Mutational analysis of a nanobody against the DNA-binding protein HU-1

The target was HU-1 from Halalkalibacterium halodurans, one of a family of small proteins that bend and compact bacterial DNA. The site was a largely hydrophobic patch formed by helices, strands and loops, with charged residues along its rim. Structures and binding effects here were model predictions, so experiments might show otherwise.

Target sequence: MNKTELIHQVAERTQMSKKDAGEVVNTVFDVIAESLAQGDSVQLIGFGNFEVRERAARKGRNPQTGEEIDIAATKTPAFKAGKQLKDAVK

Starting nanobody: EVQLVESGGGLVQPGRSLTLSCAASGFIDIGTLMGWYRQAPGKQRELVAAILARYKVYADSVKGRFTISRDNAKNSIYLQMNSLRPEDTALYYCAAFFFLTFGGPAYWGQGTQVTVSS

Here is the predicted structure of the unmutated complex.
Amino acid sequence: MNKTELIHQVAERTQMSKKDAGEVVNTVFDVIAESLAQGDSVQLIGFGNFEVRERAARKGRNPQTGEEIDIAATKTPAFKAGKQLKDAVK
Amino acid sequence: EVQLVESGGGLVQPGRSLTLSCAASGFIDIGTLMGWYRQAPGKQRELVAAILARYKVYADSVKGRFTISRDNAKNSIYLQMNSLRPEDTALYYCAAFFFLTFGGPAYWGQGTQVTVSS
């Protein structure tokens, strides 16, 4: 299923135009992205949790020189599936 | 489960205003499209307005007259209806659609009657 087909399904279920359904779908992803950029998580009931995971700063080595280097903390977006979604694929 | 309860319907004269409220029980998230639908006698139920996060949708027949809003603290949506006309007479339903919830059906209230008559 691609994005166009997803939008079609939303339009049918909600009795709205494909244009408006497209804006609704885009808004969901935009708000999720904006929330994660602010460091907030997004919990979607019956689906899962979008969150920002941090990897701590650590020490590494330059493979060419052997010198110890600092590897900065990183942030990465992640999805944690909820129980209902996990059960659906069993 | 979510239960939706509408209120604020009534009999009003043309040109007047009315505000509908819909209180939801249960948790409503940003992936929930909420909206107002209406059904006049002998007609199919039609979308009036819907809201998801900051995005608002209006039927052409109500643009500029009706405004949908959401109060997350009260778990409620509202429909401000200005410049009411006899053709706005209908049973108004609140609905919630959970697009990102596996197996979740759409939820509907029982409706609140709006009658616009001289």

Residues were numbered sequentially along each chain, not by an antibody convention. In the starting complex, the nanobody's CDR1 loop lay mainly over target Val42, Leu44 and Ile45, CDR2 followed the helix from Asp20 to Glu34, and CDR3 stretched from Thr14 to Ala88. Each round made one mutation in the template, the best design up to that point, and compared the two.

1. The mutation D29S shortened a CDR1 aspartate that lay against target Leu44 and hydrogen-bonded to the backbone of Ile45. It was computed to be unfavorable, and Asp29 stayed. The variant could not be placed reliably on the target, but serine may have been too short to reach the same backbone group.

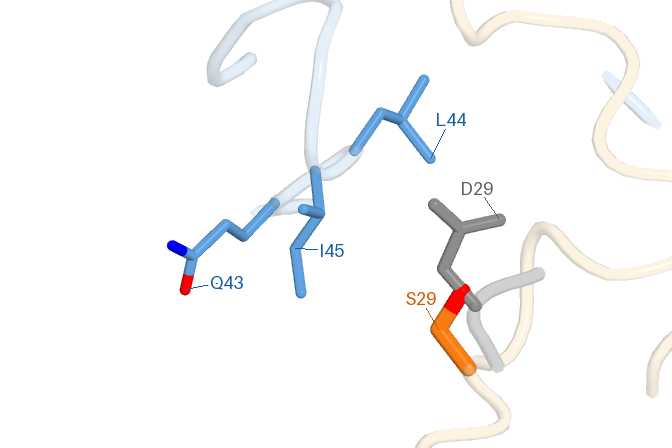
D29S beside target Gln43, Leu44 and Ile45, with the old side chain in gray, the new one in orange and target residues in blue. Throughout, dashed lines are the polar contacts of just the one model drawn; a bond that most other predictions lack is treated as absent in the text.

2. D29Y put an aromatic ring in place of the same aspartate, next to target Leu44 and Ile45. This variant underperformed badly in silico and was dropped. Its binding geometry was uncertain; tyrosine probably could not reproduce the short polar contact, and its bulk may have added to the cost.

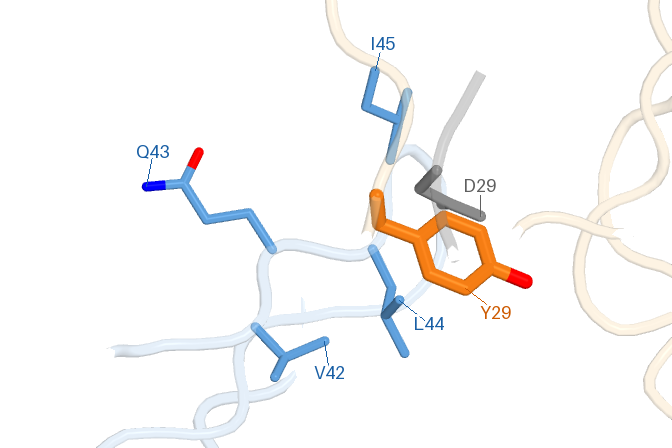
D29Y with target Val42, Gln43, Leu44 and Ile45.

3. In CDR3, T101L replaced a threonine that only grazed target Ile45, Gly46 and Gln84. The mutation was predicted to destabilize the complex and was not kept. No dependable structure emerged, though leucine may have been too large for a position so near the target backbone.

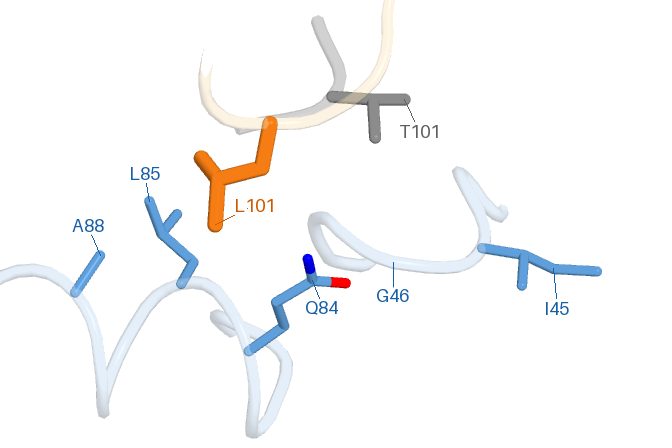
T101L near target Ile45, Gly46, Gln84, Leu85 and Ala88.

4. F99Q exchanged a CDR3 phenylalanine, which rested on target Val10 and Thr14, for glutamine. The variant was expected to be a weaker binder, so Phe99 remained. Its contacts could not be assigned with confidence, but a polar amide was probably a poor substitute for a ring on this nonpolar surface.

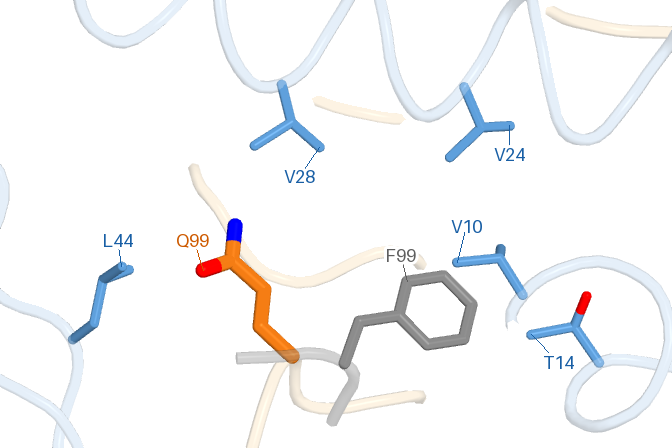
F99Q among target Val10, Thr14, Val24, Val28 and Leu44.

5. Y55F removed the hydroxyl from a CDR2 tyrosine that hydrogen-bonded to target Asp20 and lay along Glu23, Val24 and Thr27. The result was inferior by the score and was set aside. The modelled complex was unreliable, but the loss of a hydrogen-bond donor beside acidic residues was a plausible cause.

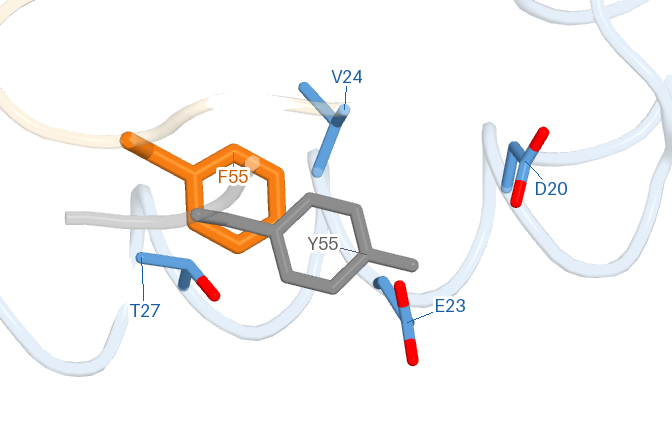
Y55F with target Asp20, Glu23, Val24 and Thr27.

6. F97N placed asparagine where a CDR3 phenylalanine had covered target Arg13 and Thr14. It was computed to be strongly unfavorable, and the template kept Phe97. The variant had no well-defined orientation. A small polar residue presumably could not cover the threonine methyl group and the arginine's aliphatic stem as a ring could.

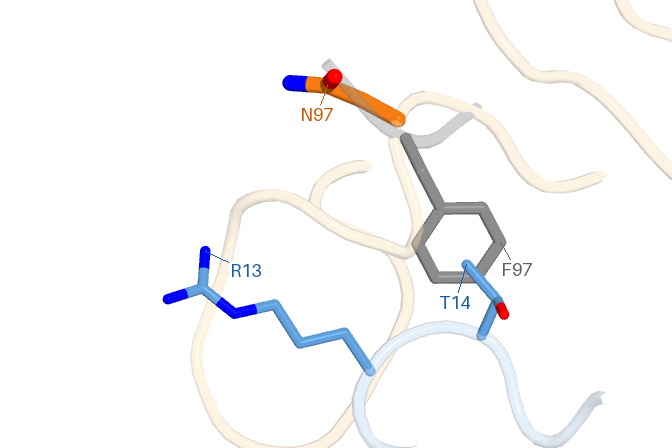
F97N laid onto the template's pose, with target Arg13 and Thr14.

7. D29I substituted a branched hydrocarbon for the aspartate that met target Leu44 and the Ile45 backbone. A much weaker binder was expected, and the mutation was discarded. Again no trustworthy geometry was obtained. Small polar, aromatic and aliphatic replacements had all lost ground, suggesting that aspartate's own polar interactions mattered in this template.

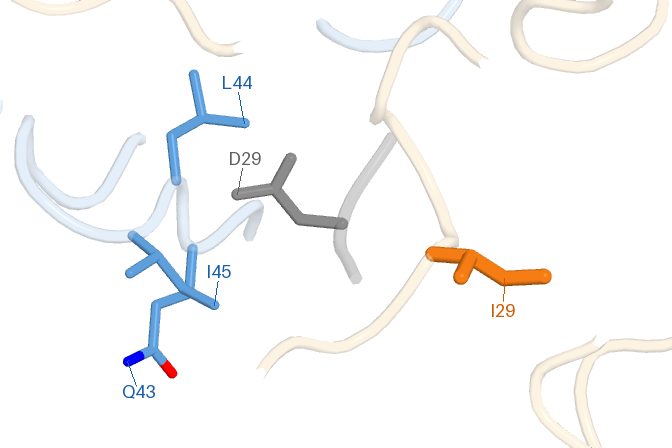
D29I overlaid on the template's pose, beside target Gln43, Leu44 and Ile45.

8. R54E reversed the charge of a CDR2 arginine that formed a salt bridge with target Glu34. The variant underperformed in silico, leaving Arg54 in place. Its position on the target was unresolved. Exchanging an ion pair for two like charges may have been costly, at least with this template's other contacts.

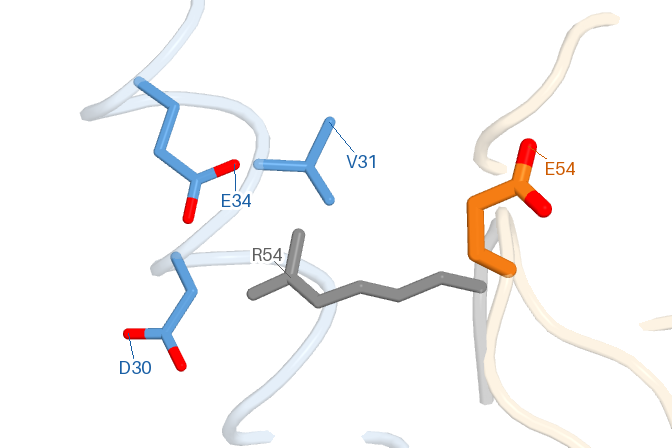
R54E superimposed on the template's pose, with target Asp30, Val31 and Glu34.

9. F102V reduced a CDR3 phenylalanine that touched target Ala88 to valine. The mutation was predicted to stabilize the complex, and the variant became the template. Val102 nestled against target Gln84 and Leu85, and its backbone hydrogen-bonded to that of Gly46, although binder Phe99 lost contact with target Thr14. The smaller side chain probably let the two main chains approach each other.

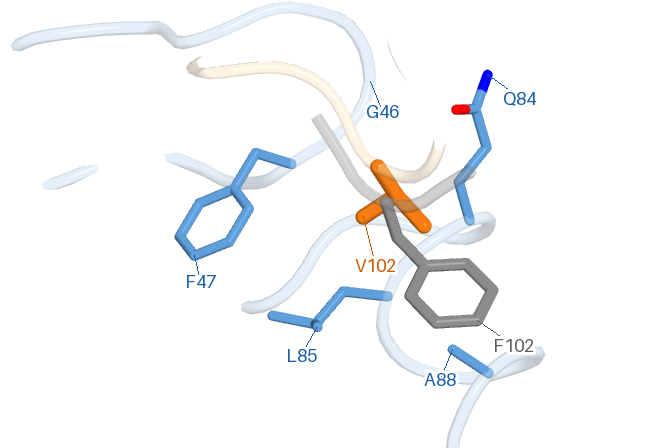
F102V among target Gly46, Phe47, Gln84, Leu85 and Ala88.

10. L33I moved the branch point of a CDR1 leucine that now touched target Thr14 and Met16. It was computed to be roughly neutral, and Leu33 was retained. Isoleucine kept target Met16 and traded Thr14 for Val24, while binder Val57 also reached Met16. One set of nonpolar contacts apparently stood in for another.

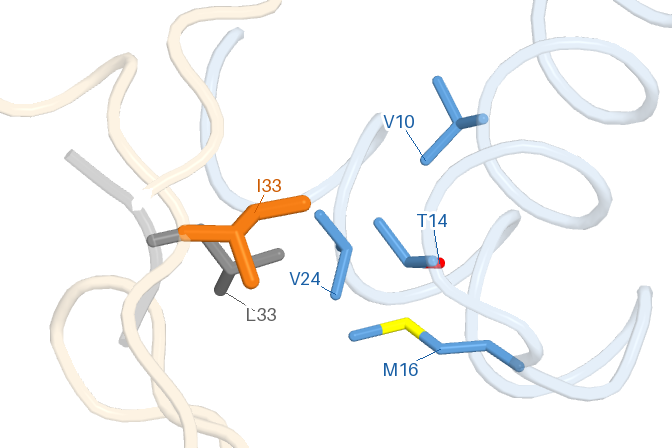
L33I with target Val10, Thr14, Met16 and Val24.

11. V57Y enlarged a CDR2 valine that sat against target Asp20. The variant was far inferior by the score and went no further. No binding arrangement could be trusted, but the ring may have been too bulky to fit against the helix without displacing its neighbors.

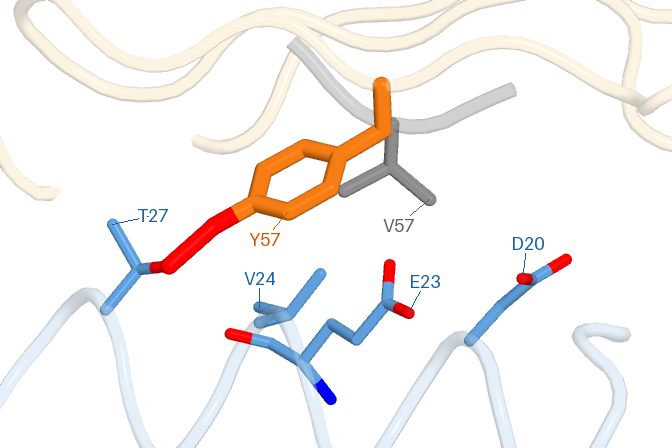
V57Y beside target Asp20, Glu23, Val24 and Thr27.

12. Y55K introduced lysine for the CDR2 tyrosine, which in this template only brushed target Thr27. The variant outperformed the template in silico and replaced it. Lys55 lay along target Glu23 and Thr27 and formed a salt bridge with Glu23. Together with round 5, this suggested that the acidic rim preferred a donor or positive charge to a plain ring.

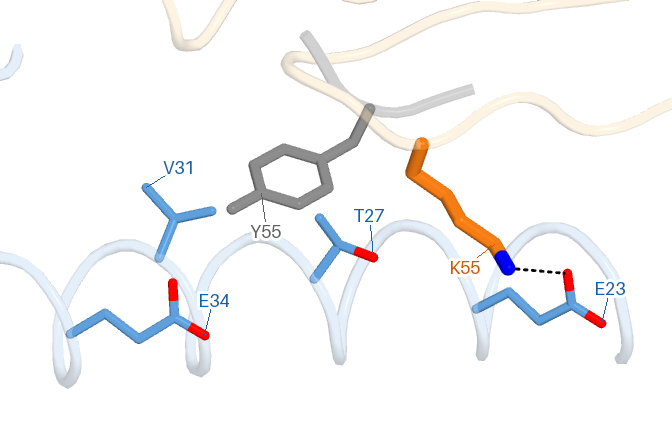
Y55K with target Glu23, Thr27, Val31 and Glu34.

13. T101L was made again, now that the threonine hydrogen-bonded to the backbone of target Ile45 and rested on Gly46. It was computed to be unfavorable, and Thr101 stayed. Leucine still touched Gly46, but the bond to Ile45 was gone, as was that between binder Val102 and target Gly46. Binder Leu100 also left target Val28, while framework Tyr37 gained packing against target Thr14. The larger side chain likely pushed the loop out of position.

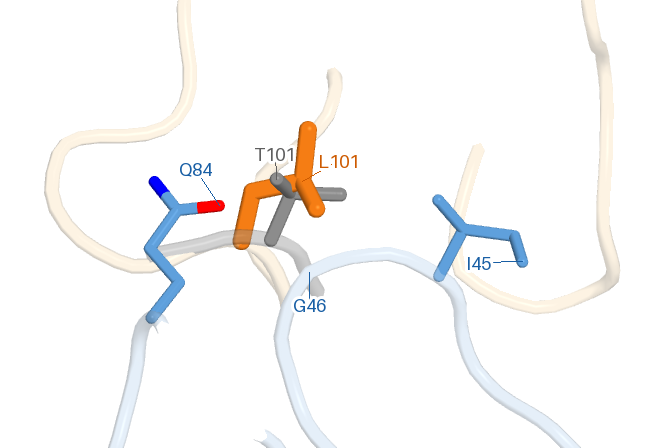
T101L beside target Ile45, Gly46 and Gln84.

14. F27Y added a hydroxyl to the CDR1 phenylalanine that leaned on target Ile45. The predicted stability of the complex was essentially unchanged, so Phe27 was kept. Tyrosine made the same contact, and binder Tyr37 gained packing against target Thr14. The ring common to both residues seemed sufficient.

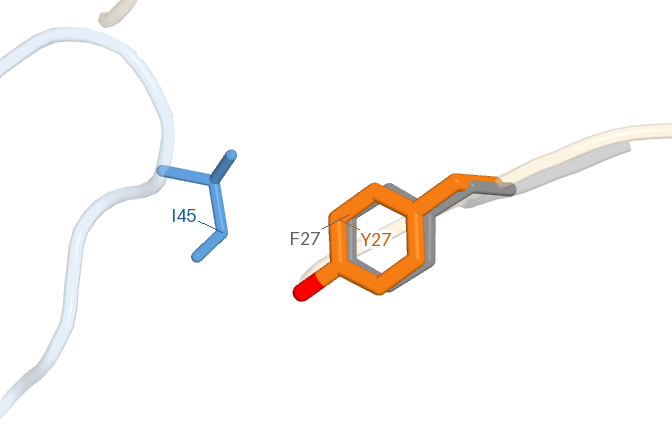
F27Y next to target Ile45.

15. R54E was repeated on the current template, where the arginine still paired with target Glu34. The variant performed about equally in silico and was not adopted. Glu54 made no lasting contact, while binder Ile30 gained one with target Val31. The contrast with round 8 suggested that the salt bridge mattered less once Val102 and Lys55 were present.

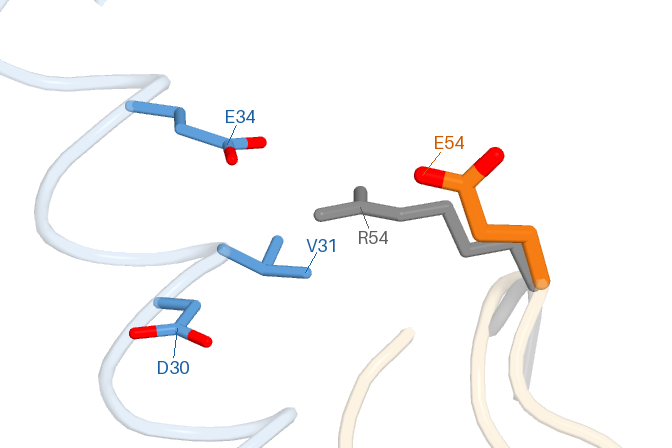
R54E near target Asp30, Val31 and Glu34.

16. V57I added one carbon to the valine beside target Asp20. The variant was expected to bind about as well, and the template was unchanged. Ile57 touched target Val24 as well as Asp20, and framework Arg45 hydrogen-bonded to target Gln15, but binder Leu52 lost target Val24 and Val28. The gains and losses appeared to cancel.

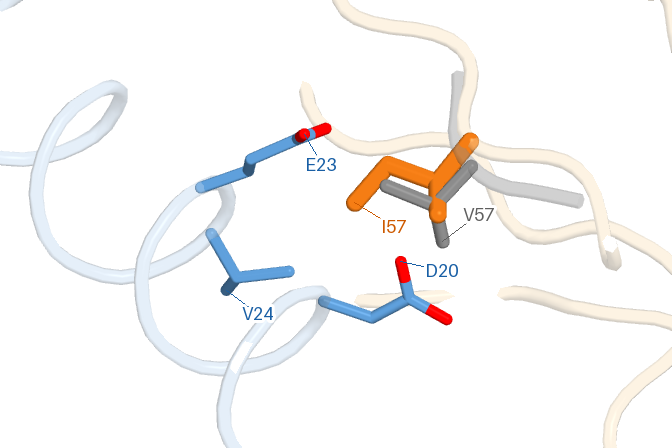
V57I with target Asp20, Glu23 and Val24.

17. V57Y again replaced the valine at target Asp20, this time with Lys55 nearby in CDR2. It was predicted to destabilize the complex, and Val57 remained. Tyrosine spread over target Met16, Asp20, Glu23 and Val24, and binder Leu100 reached target Leu44. However, binder Leu33, Leu52 and Arg54 parted from target Val24, Val28 and Glu34, respectively. The ring seemed to gain its contacts at its neighbors' expense.

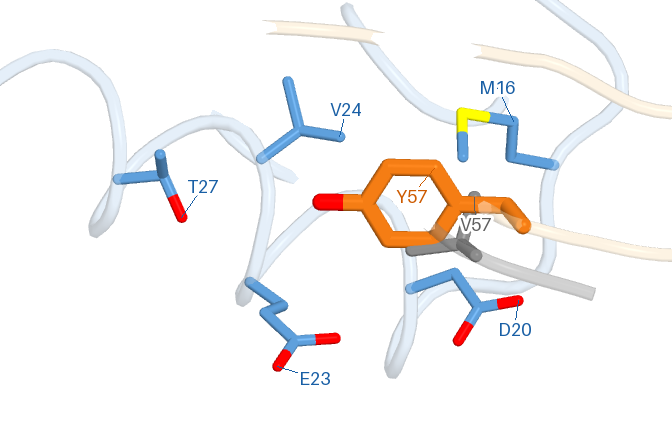
V57Y among target Met16, Asp20, Glu23, Val24 and Thr27.

18. G31L gave a side chain to a CDR1 glycine that had no persistent contact with the target. Superior by the score, the variant became the template. Binder Leu31 met target Val31, and framework Tyr37 shifted its packing from target Gln15 to Thr14. Leucine probably covered hydrophobic surface that glycine had left open.

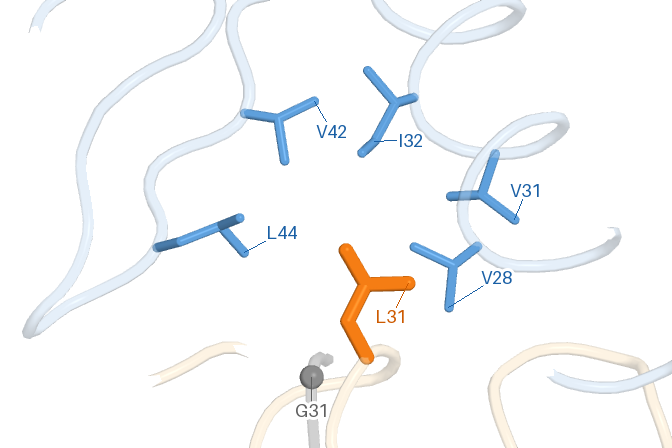
G31L with target Val28, Val31, Ile32, Val42 and Leu44.

19. T101G removed the threonine side chain that bonded to the backbone of target Ile45 and touched Gly46. The mutation was computed to be about neutral and was not carried forward. The nanobody shifted, and the Gly101 backbone hydrogen-bonded to target Arg13. Binder Leu31 gained target Ile32 and Leu44, and binder Tyr37 regained Gln15; binder Leu33 and Phe99 lost Val24, and Val102 lost its bond to Gly46. Unlike leucine, glycine apparently allowed a compensating fit.

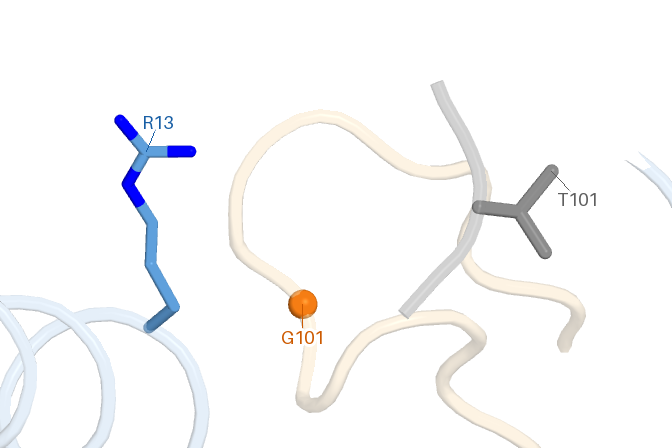
T101G with target Arg13, the old binder laid onto the new pose.

The best design carried G31L, Y55K and F102V. It was expected to be a much stronger binder than the starting nanobody, and its interface was modelled with confidence.

Final nanobody: EVQLVESGGGLVQPGRSLTLSCAASGFIDILTLMGWYRQAPGKQRELVAAILARKKVYADSVKGRFTISRDNAKNSIYLQMNSLRPEDTALYYCAAFFFLTVGGPAYWGQGTQVTVSS

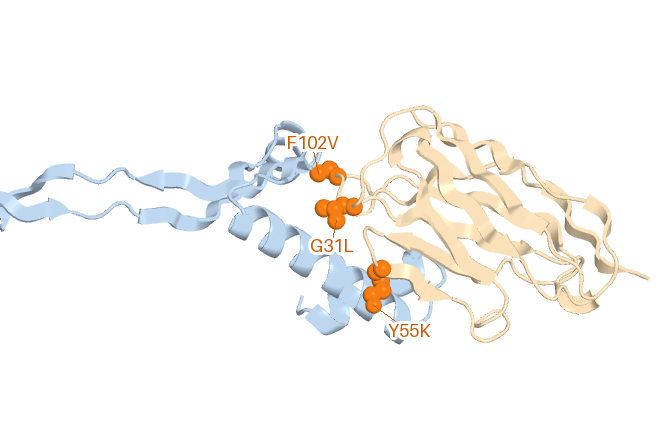
The whole final complex, with the target in pale blue, the binder in pale orange and side chains that differ from the start as orange spheres.

The predictions favored a binder that covered the hydrophobic center of the site. Binder Leu31, Leu33, Leu52, Phe99 and Leu100 shared target Val10, Met16, Val24, Val28 and Val31, while binder Phe97 and Tyr37 held target Thr14, and an aromatic ring at position 27 met target Ile45. A compact valine was preferred to phenylalanine at 102, where it joined Thr101 in hydrogen-bonding to the target backbone at Ile45 and Gly46. At the acidic rim, lysine was favored at 55, although the final model showed it packing against target Glu23 without the salt bridge. Arginine at 54 was preferred to glutamate only in the starting template, and position 57 suited valine or isoleucine.

The predictions argued against polar amides at binder positions 97 and 99, phenylalanine at 55, tyrosine at 57 and leucine at 101. They also disfavored replacing Asp29, though this was tested only in the starting design and the residue was not among the final contacts. Overall, they favored adding nonpolar bulk where the target's hydrophobic surface lay open, and keeping side chains compact where the binder ran close to its backbone.